# Nanobody edits against a Mycobacteriaceae monooxygenase

The target is a monooxygenase from Mycobacteriaceae: MSEPIVFINVFELAADKVDAFLAGWRKRAEFMAAQPGFVSFRIHRAVVPGARFQLVNVATWESIEALTTATGDDRFQAMIRDAAAEFDAIAYPAVYEVALEV

The starting nanobody, numbered sequentially rather than by an antibody scheme: QVQLVESGGGSAQPGGSLRLSCAVSGSRLFISSVGWFRQAPGKQRELVARIKGAGGETNYADSVKGRFTISRDNGWNTVYLQSNSLKPEDSAVYYCNVKKLDLPSGEDIDYWGQGTQVTVSS

A model of the two together, with the target as the first chain:
Amino acid sequence: MSEPIVFINVFELAADKVDAFLAGWRKRAEFMAAQPGFVSFRIHRAVVPGARFQLVNVATWESIEALTTATGDDRFQAMIRDAAAEFDAIAYPAVYEVALEV
Amino acid sequence: QVQLVESGGGSAQPGGSLRLSCAVSGSRLFISSVGWFRQAPGKQRELVARIKGAGGETNYADSVKGRFTISRDNGWNTVYLQSNSLKPEDSAVYYCNVKKLDLPSGEDIDYWGQGTQVTVSS
């Protein structure tokens, strides 16, 4: 029985590029939402001025296999390469499981 | 962080076969391709076979077309190279390669195994 997993991607980018980055993010998010095993996502904007990490995406997937397949898709990777080149954004992705919930 | 461990190398007679395996461990997120390269003494490392992305397009060096077949399992745990009709020219150290999209830079990063020797007698 596969357990849901949480994918968190933390973005370092210039604060004045956040709005444009988010506009481009919508298309990538729509692609991922159509993939098998996708559950949900929410991208969060920093509220503290001068934050190093301006955006954090938190996504839930049905399994690590589903996430692995989606992240290996050529179309998705092309979108990521385009965004990295345009925004000089640095992403720090990792996979988690729920350790504690209240 | 991907670790690659090759196996299945060894000696073969001309016309023989070997099946190379590569165990892939660590994060398999964002793999853009997996493949096999080889390097004979005094020569540059050269591509043998590659599988691109989740779509699975394969590419082969002209020197191995029709004789070698690359494959992988669905979970990207193992990459295989079925090497048939071996020739002395196929003697080399064979390296497993995984290429991942590096999110910090937006560029591909190559990961390599330590290699496995294939020796085809002349």

Nothing here is tested in the laboratory: all structures and effects on binding are model predictions.

## Step 1: F30N + I31R

What happens when two hydrophobic residues in the binder's CDR1 become polar?

Result: The variant ranks far below its parent, the starting design, and has no reliable pose. In the parent, F30 lies against target F7, T71, I80 and P93 and makes backbone hydrogen bonds to T71 and Q77, while I31 makes one to Q77. Asparagine probably covers this largely nonpolar patch poorly, though I31R may also contribute.

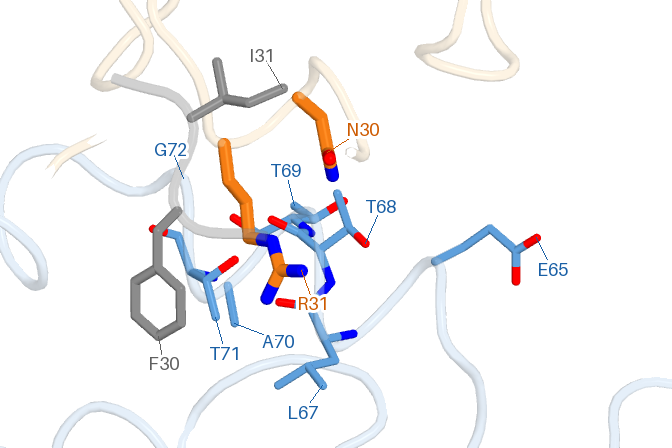
F30N + I31R overlaid on the parent's pose near target T68, T71 and G72, with old side chains gray, new ones orange and target residues blue. In every panel, a dashed line is a polar contact in that particular model; some don't hold up in repeat predictions, and the text doesn't count them.

## Step 2: L29R + A54L

How does the binder respond to a charge in CDR1 and a larger side chain in CDR2?

Result: The pair is predicted to be strongly deleterious, and the model cannot place the binder with confidence. The parent's L29 nestles against target F7, L67, T68 and V95, a plausibly hostile setting for arginine. A54 shares a backbone hydrogen bond with target G72, which leucine's bulk might disturb.

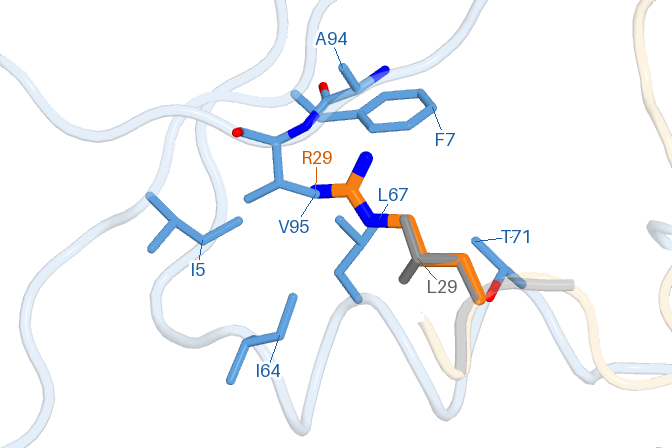
L29R overlaid on the parent's pose, among target F7, L67 and V95.

## Step 3: F30I + L101I

What does isoleucine do at these CDR1 and CDR3 positions?

Result: Predicted affinity is much lower, with no dependable pose. The edits replace the F30 ring and reshape L101, which rests on target Q77, I80 and R81. Both positions stay hydrophobic, so shape probably matters at one or both.

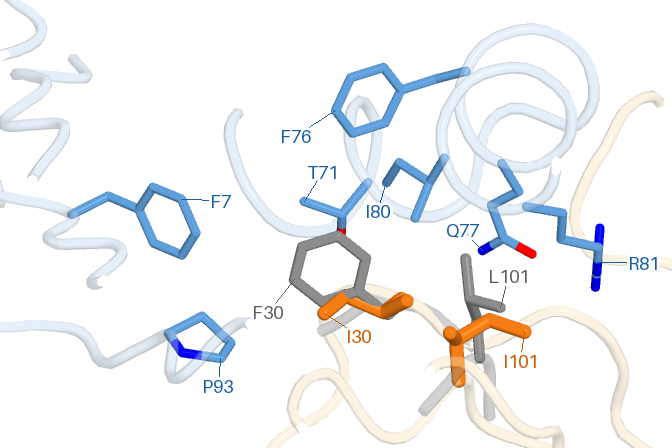
F30I + L101I overlaid on the parent's pose, with target F7, I80, R81 and P93.

## Step 4: I31Q + L103R

How do an amide in CDR1 and a positive charge in CDR3 fare?

Result: This variant ranks far lower, and its placement is uncertain. Besides changing I31 beside target Q77, it removes L103, which covers target I80, A91 and P93. Burying a charge on that nonpolar surface is likely costly, but the edits are not tested separately.

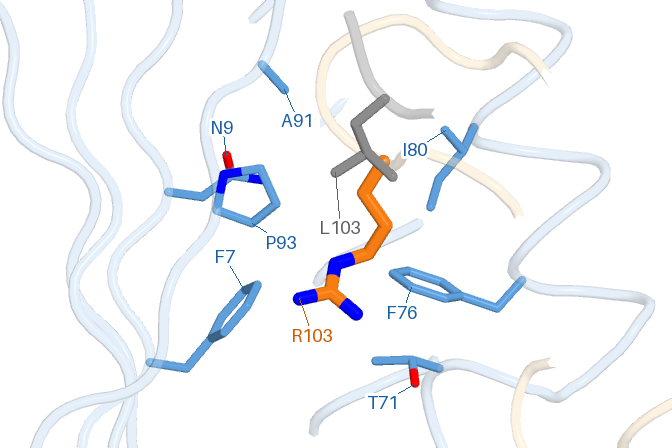
L103R overlaid on the parent's pose, near target I80, A91 and P93.

## Step 5: F30Y + P104R

What follows from adding a hydroxyl to the CDR1 ring and replacing a CDR3 proline?

Result: The pair is predicted to be beneficial, and the variant becomes the parent. Y30 keeps the backbone hydrogen bonds to target T71 and Q77 and still lies against T71 and P93, though it no longer packs against F7 or I80 in this model. R104 leans on target I90, as proline did. These contacts do not explain the gain or show which edit supplies it.

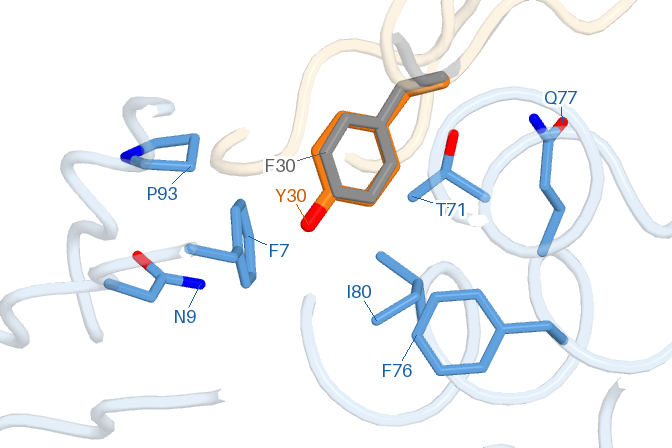
F30Y among target F7, T71, Q77 and P93.

## Step 6: I31L + D108T

What is the effect of swapping an isomer in CDR1 and removing a CDR3 charge?

Result: Predicted affinity is far lower, and no trustworthy pose emerges. Threonine cannot reproduce the salt bridge between binder D108 and target R81, a plausible cause. Leucine could also shift the backbone at position 31, which hydrogen-bonds to target Q77 in the parent.

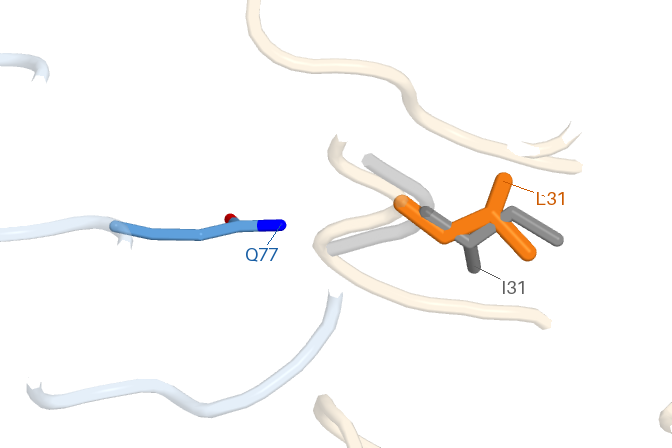
I31L overlaid on the parent's pose, beside target Q77.

## Step 7: R28I + G106N

Does it matter if CDR1 loses an arginine and a CDR3 glycine gains an amide?

Result: The pair is predicted to be about neutral, so the parent stays. I28 only brushes target T68, as R28 does. N106 keeps glycine's backbone hydrogen bond to target R81, adds a bond to that residue's backbone, and packs against R81 and A84. Extra contacts evidently do not guarantee a higher rank.

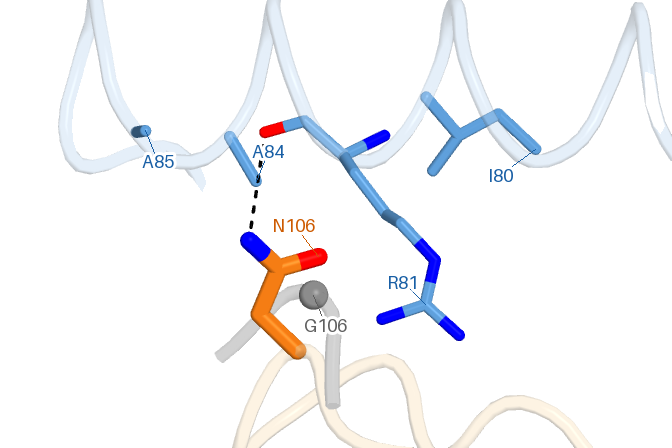
G106N beside target R81 and A84.

## Step 8: R28T

What does a short polar side chain do at this CDR1 position?

Result: The variant ranks higher, and R28T is carried forward. Where arginine merely grazes target T68, threonine forms a hydrogen bond with it. This edit comes alone, so it earns the credit. Its hydroxyl is the likely reason, since the similarly branched but nonpolar I28 makes no such bond.

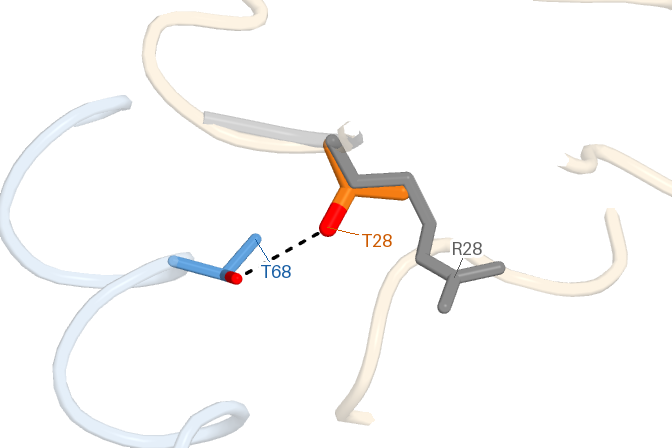
R28T next to target T68.

## Step 9: L29S + E107D

How does the design take shorter side chains in CDR1 and CDR3?

Result: The edits are predicted to be strongly deleterious, and the binder adopts a different pose. The parent's L29 sits against target F7 and L67, whereas S29 hydrogen-bonds to Q77 instead. D107 loses even the faint contact that E107 has with target R81. Together with step 2, this suggests that leucine helps hold CDR1 in place.

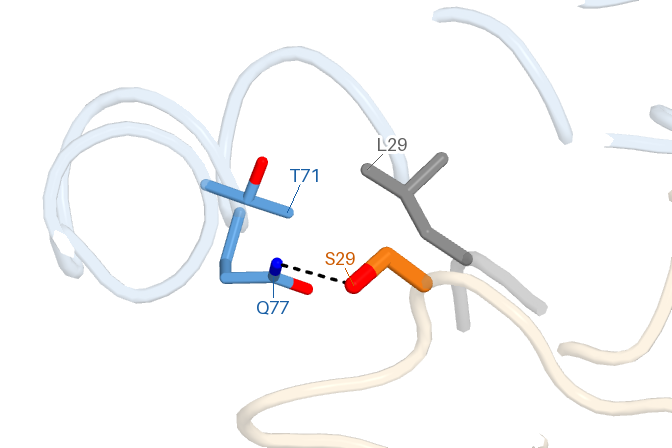
L29S near target T71 and Q77, with the parent overlaid on the new pose.

## Step 10: Y30A + G53P

What comes of trimming the CDR1 ring to a methyl group and putting proline in CDR2?

Result: The variant ranks far below the parent. A30 retains the backbone hydrogen bonds but gives up tyrosine's packing on target T71, F76 and P93. Position 53 moves from grazing target G72 and D74 to grazing T68 and T69.

Binder I31 and A54 lose their hydrogen bonds, and A54 leaves target T69. New contacts, including a salt bridge from binder K52 to target D74, do not compensate. The missing ring is a likely cause, although proline may also strain CDR2.

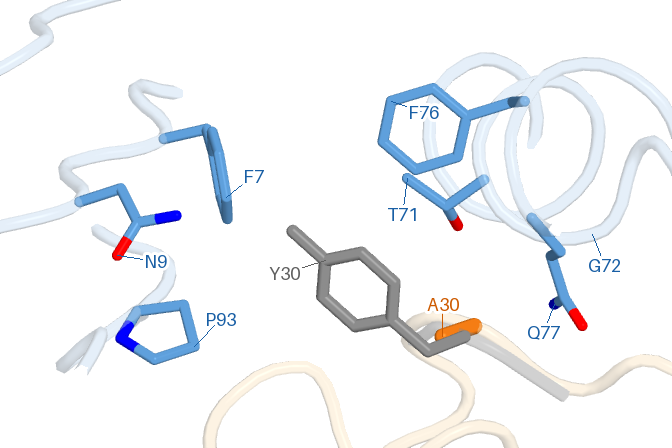
Y30A with target T71, F76, Q77 and P93.

## Step 11: S105D + E107D

How do two aspartates in CDR3 affect the design?

Result: Predicted affinity is lower. Position 105 is only marginally in contact with target A84 before and after, and the same holds for position 107 with target R81, so no salt bridge forms. Elsewhere, binder I31 and A54 lose their backbone hydrogen bonds and R104 stops packing on target I90. The effect may be indirect, through loop shape.

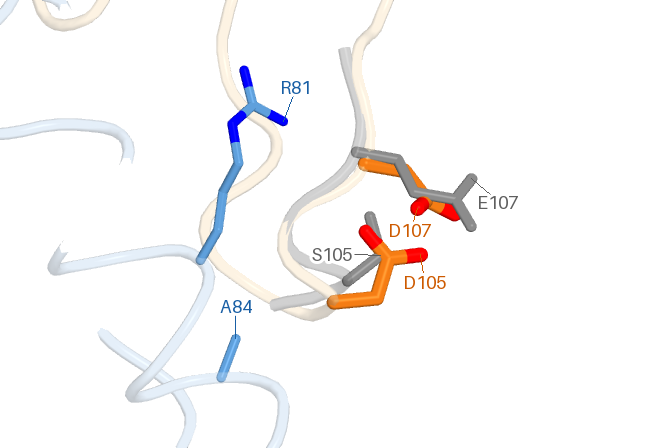
S105D + E107D near target R81 and A84.

## Step 12: G53V + G106H

What happens when glycines in CDR2 and CDR3 both gain side chains?

Result: The variant ranks far higher and is the new parent. G53 only skims target G72 and D74, whereas V53 packs against T68. H106 preserves the backbone hydrogen bond to target R81 and adds packing on A84. Binder T28 now also presses on T68, and K52 forms a salt bridge with target D74.

The I31 and A54 hydrogen bonds disappear, as does A54's packing on target T69, so these seem dispensable. Fuller coverage of the target's helices may explain the gain, but neither edit can claim it alone.

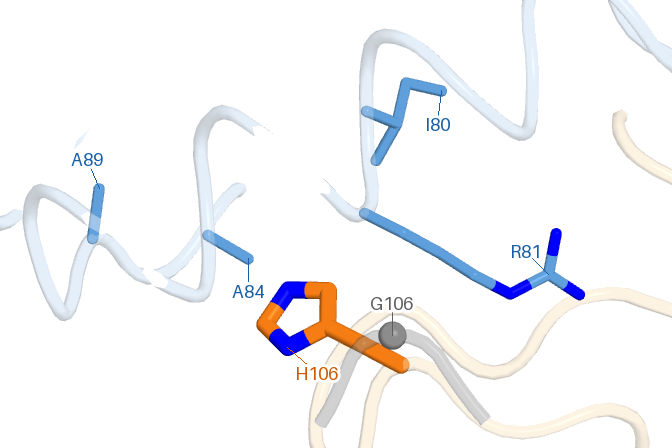
G106H beside target R81 and A84.

## Step 13: Y30F + I31F

How do two adjacent phenylalanines fare in CDR1?

Result: The pair is predicted to be strongly deleterious, leaving no credible pose. The parent's Y30 packs on target T71, I80 and P93, while I31 has only glancing contact with T68, G72 and Q77. Because F30 supports a pose in the starting design, suspicion falls on the added bulk at 31, though the lost hydroxyl may also matter.

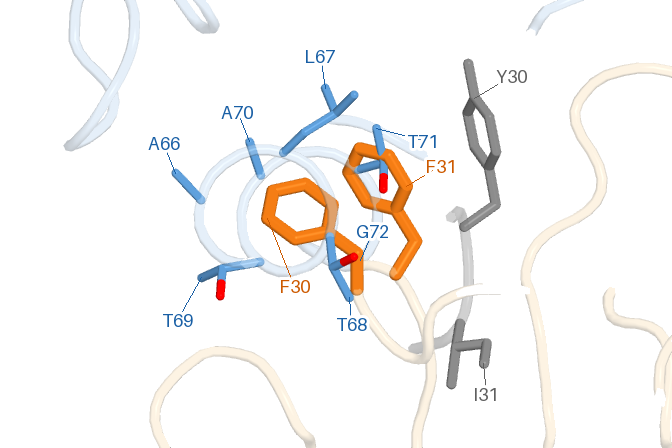
Y30F + I31F overlaid on the parent's pose, near target T68, T71 and G72.

## Step 14: V53A + R104G

What do smaller residues in CDR2 and CDR3 change?

Result: This variant ranks lower. A53 rests on target G72 in place of valine's contact with T68, and G104 loses arginine's light touch on target I90. Valine's reach toward T68 may be useful, or glycine may make CDR3 too flexible.

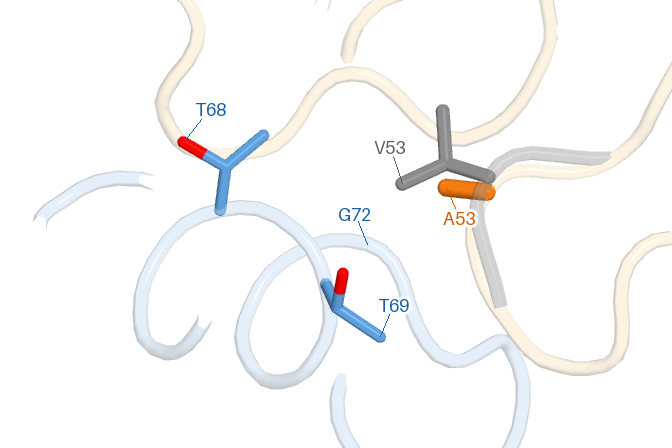
V53A among target T68, T69 and G72.

## Step 15: Y30L + S32D

What is the outcome with an aliphatic residue at 30 and an acid at 32 in CDR1?

Result: Predicted affinity is much lower. L30 keeps the backbone hydrogen bonds but loses the packing on target T71, I80 and P93, although binder L29 now reaches P93. S32 lies lightly against target G72, D74 and Q77, and aspartate there puts a negative charge near D74. Both poorer packing and repulsion plausibly contribute.

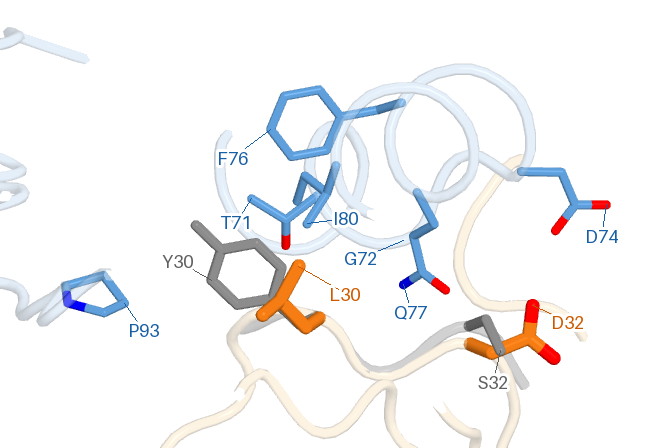
Y30L + S32D with target T71, D74, I80 and P93.

## Step 16: Y30S + I31L

How does a small hydroxyl side chain at 30 work alongside leucine at 31?

Result: The variant ranks far lower, and the parent is kept. S30 holds the backbone hydrogen bonds to target T71 and Q77 but lacks tyrosine's packing. L31 skims the same residues as isoleucine, and binder H106 loses its hydrogen bond to target R81. Again, backbone bonds at 30 appear insufficient without a ring.

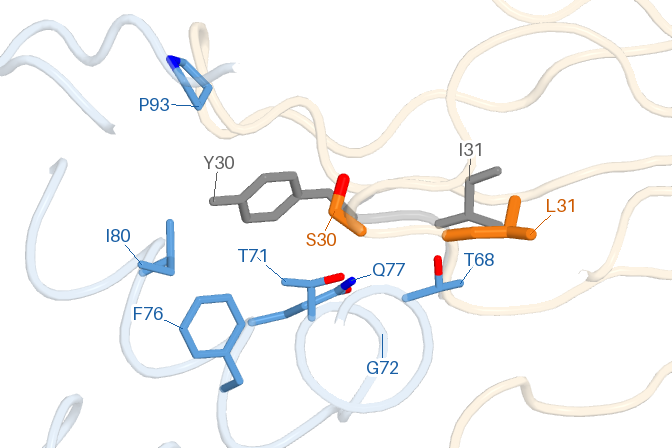
Y30S + I31L near target T71, Q77, I80 and P93.

## The final design

The best design comes from step 12 and carries R28T + F30Y + G53V + P104R + G106H. It ranks far above the start, and its interface is predicted with confidence.

Its sequence is: QVQLVESGGGSAQPGGSLRLSCAVSGSTLYISSVGWFRQAPGKQRELVARIKVAGGETNYADSVKGRFTISRDNGWNTVYLQSNSLKPEDSAVYYCNVKKLDLRSHEDIDYWGQGTQVTVSS

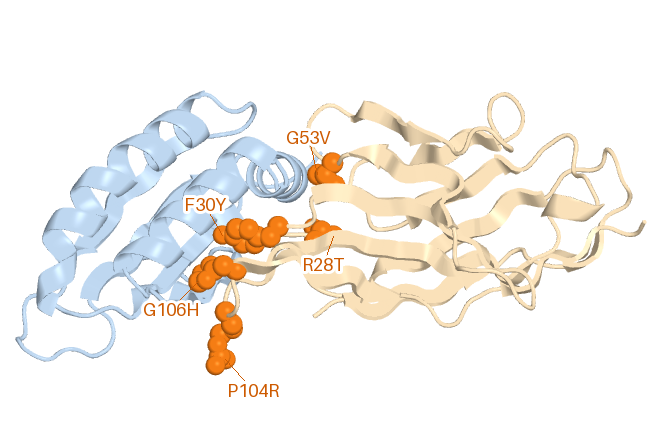
The final complex, with the target pale blue, the binder pale orange and side chains that differ from the start as orange spheres.

## What does this target want from a binder?

The predictions favor hydrophobic coverage of the surface where the target's helices meet its strands. Binder L29 lies on target F7, L67 and V95, and an aromatic residue at 30, tyrosine in the best design, covers T71, I80 and P93 while hydrogen-bonding through the backbone to T71 and Q77. In CDR3, L101 rests on target Q77, I80 and R81, and L103 on P93.

Around this core, the models favor a short hydrogen-bonding residue at binder position 28, facing target T68, against which binder V53 and framework W76 also pack. Binder H106 contacts target R81 and A84, and binder K52 and D108 supply opposite charges to target D74 and R81, respectively.

The predictions disfavor nonaromatic residues at binder position 30, polar or charged replacements for L29 or L103, an acid near target D74, and loss of the D108 charge. Every variant that changes I31 also ranks far lower, despite its light contact in the final design. Only R28T is tested alone, so the other preferences are inferences from paired edits and modelled contacts.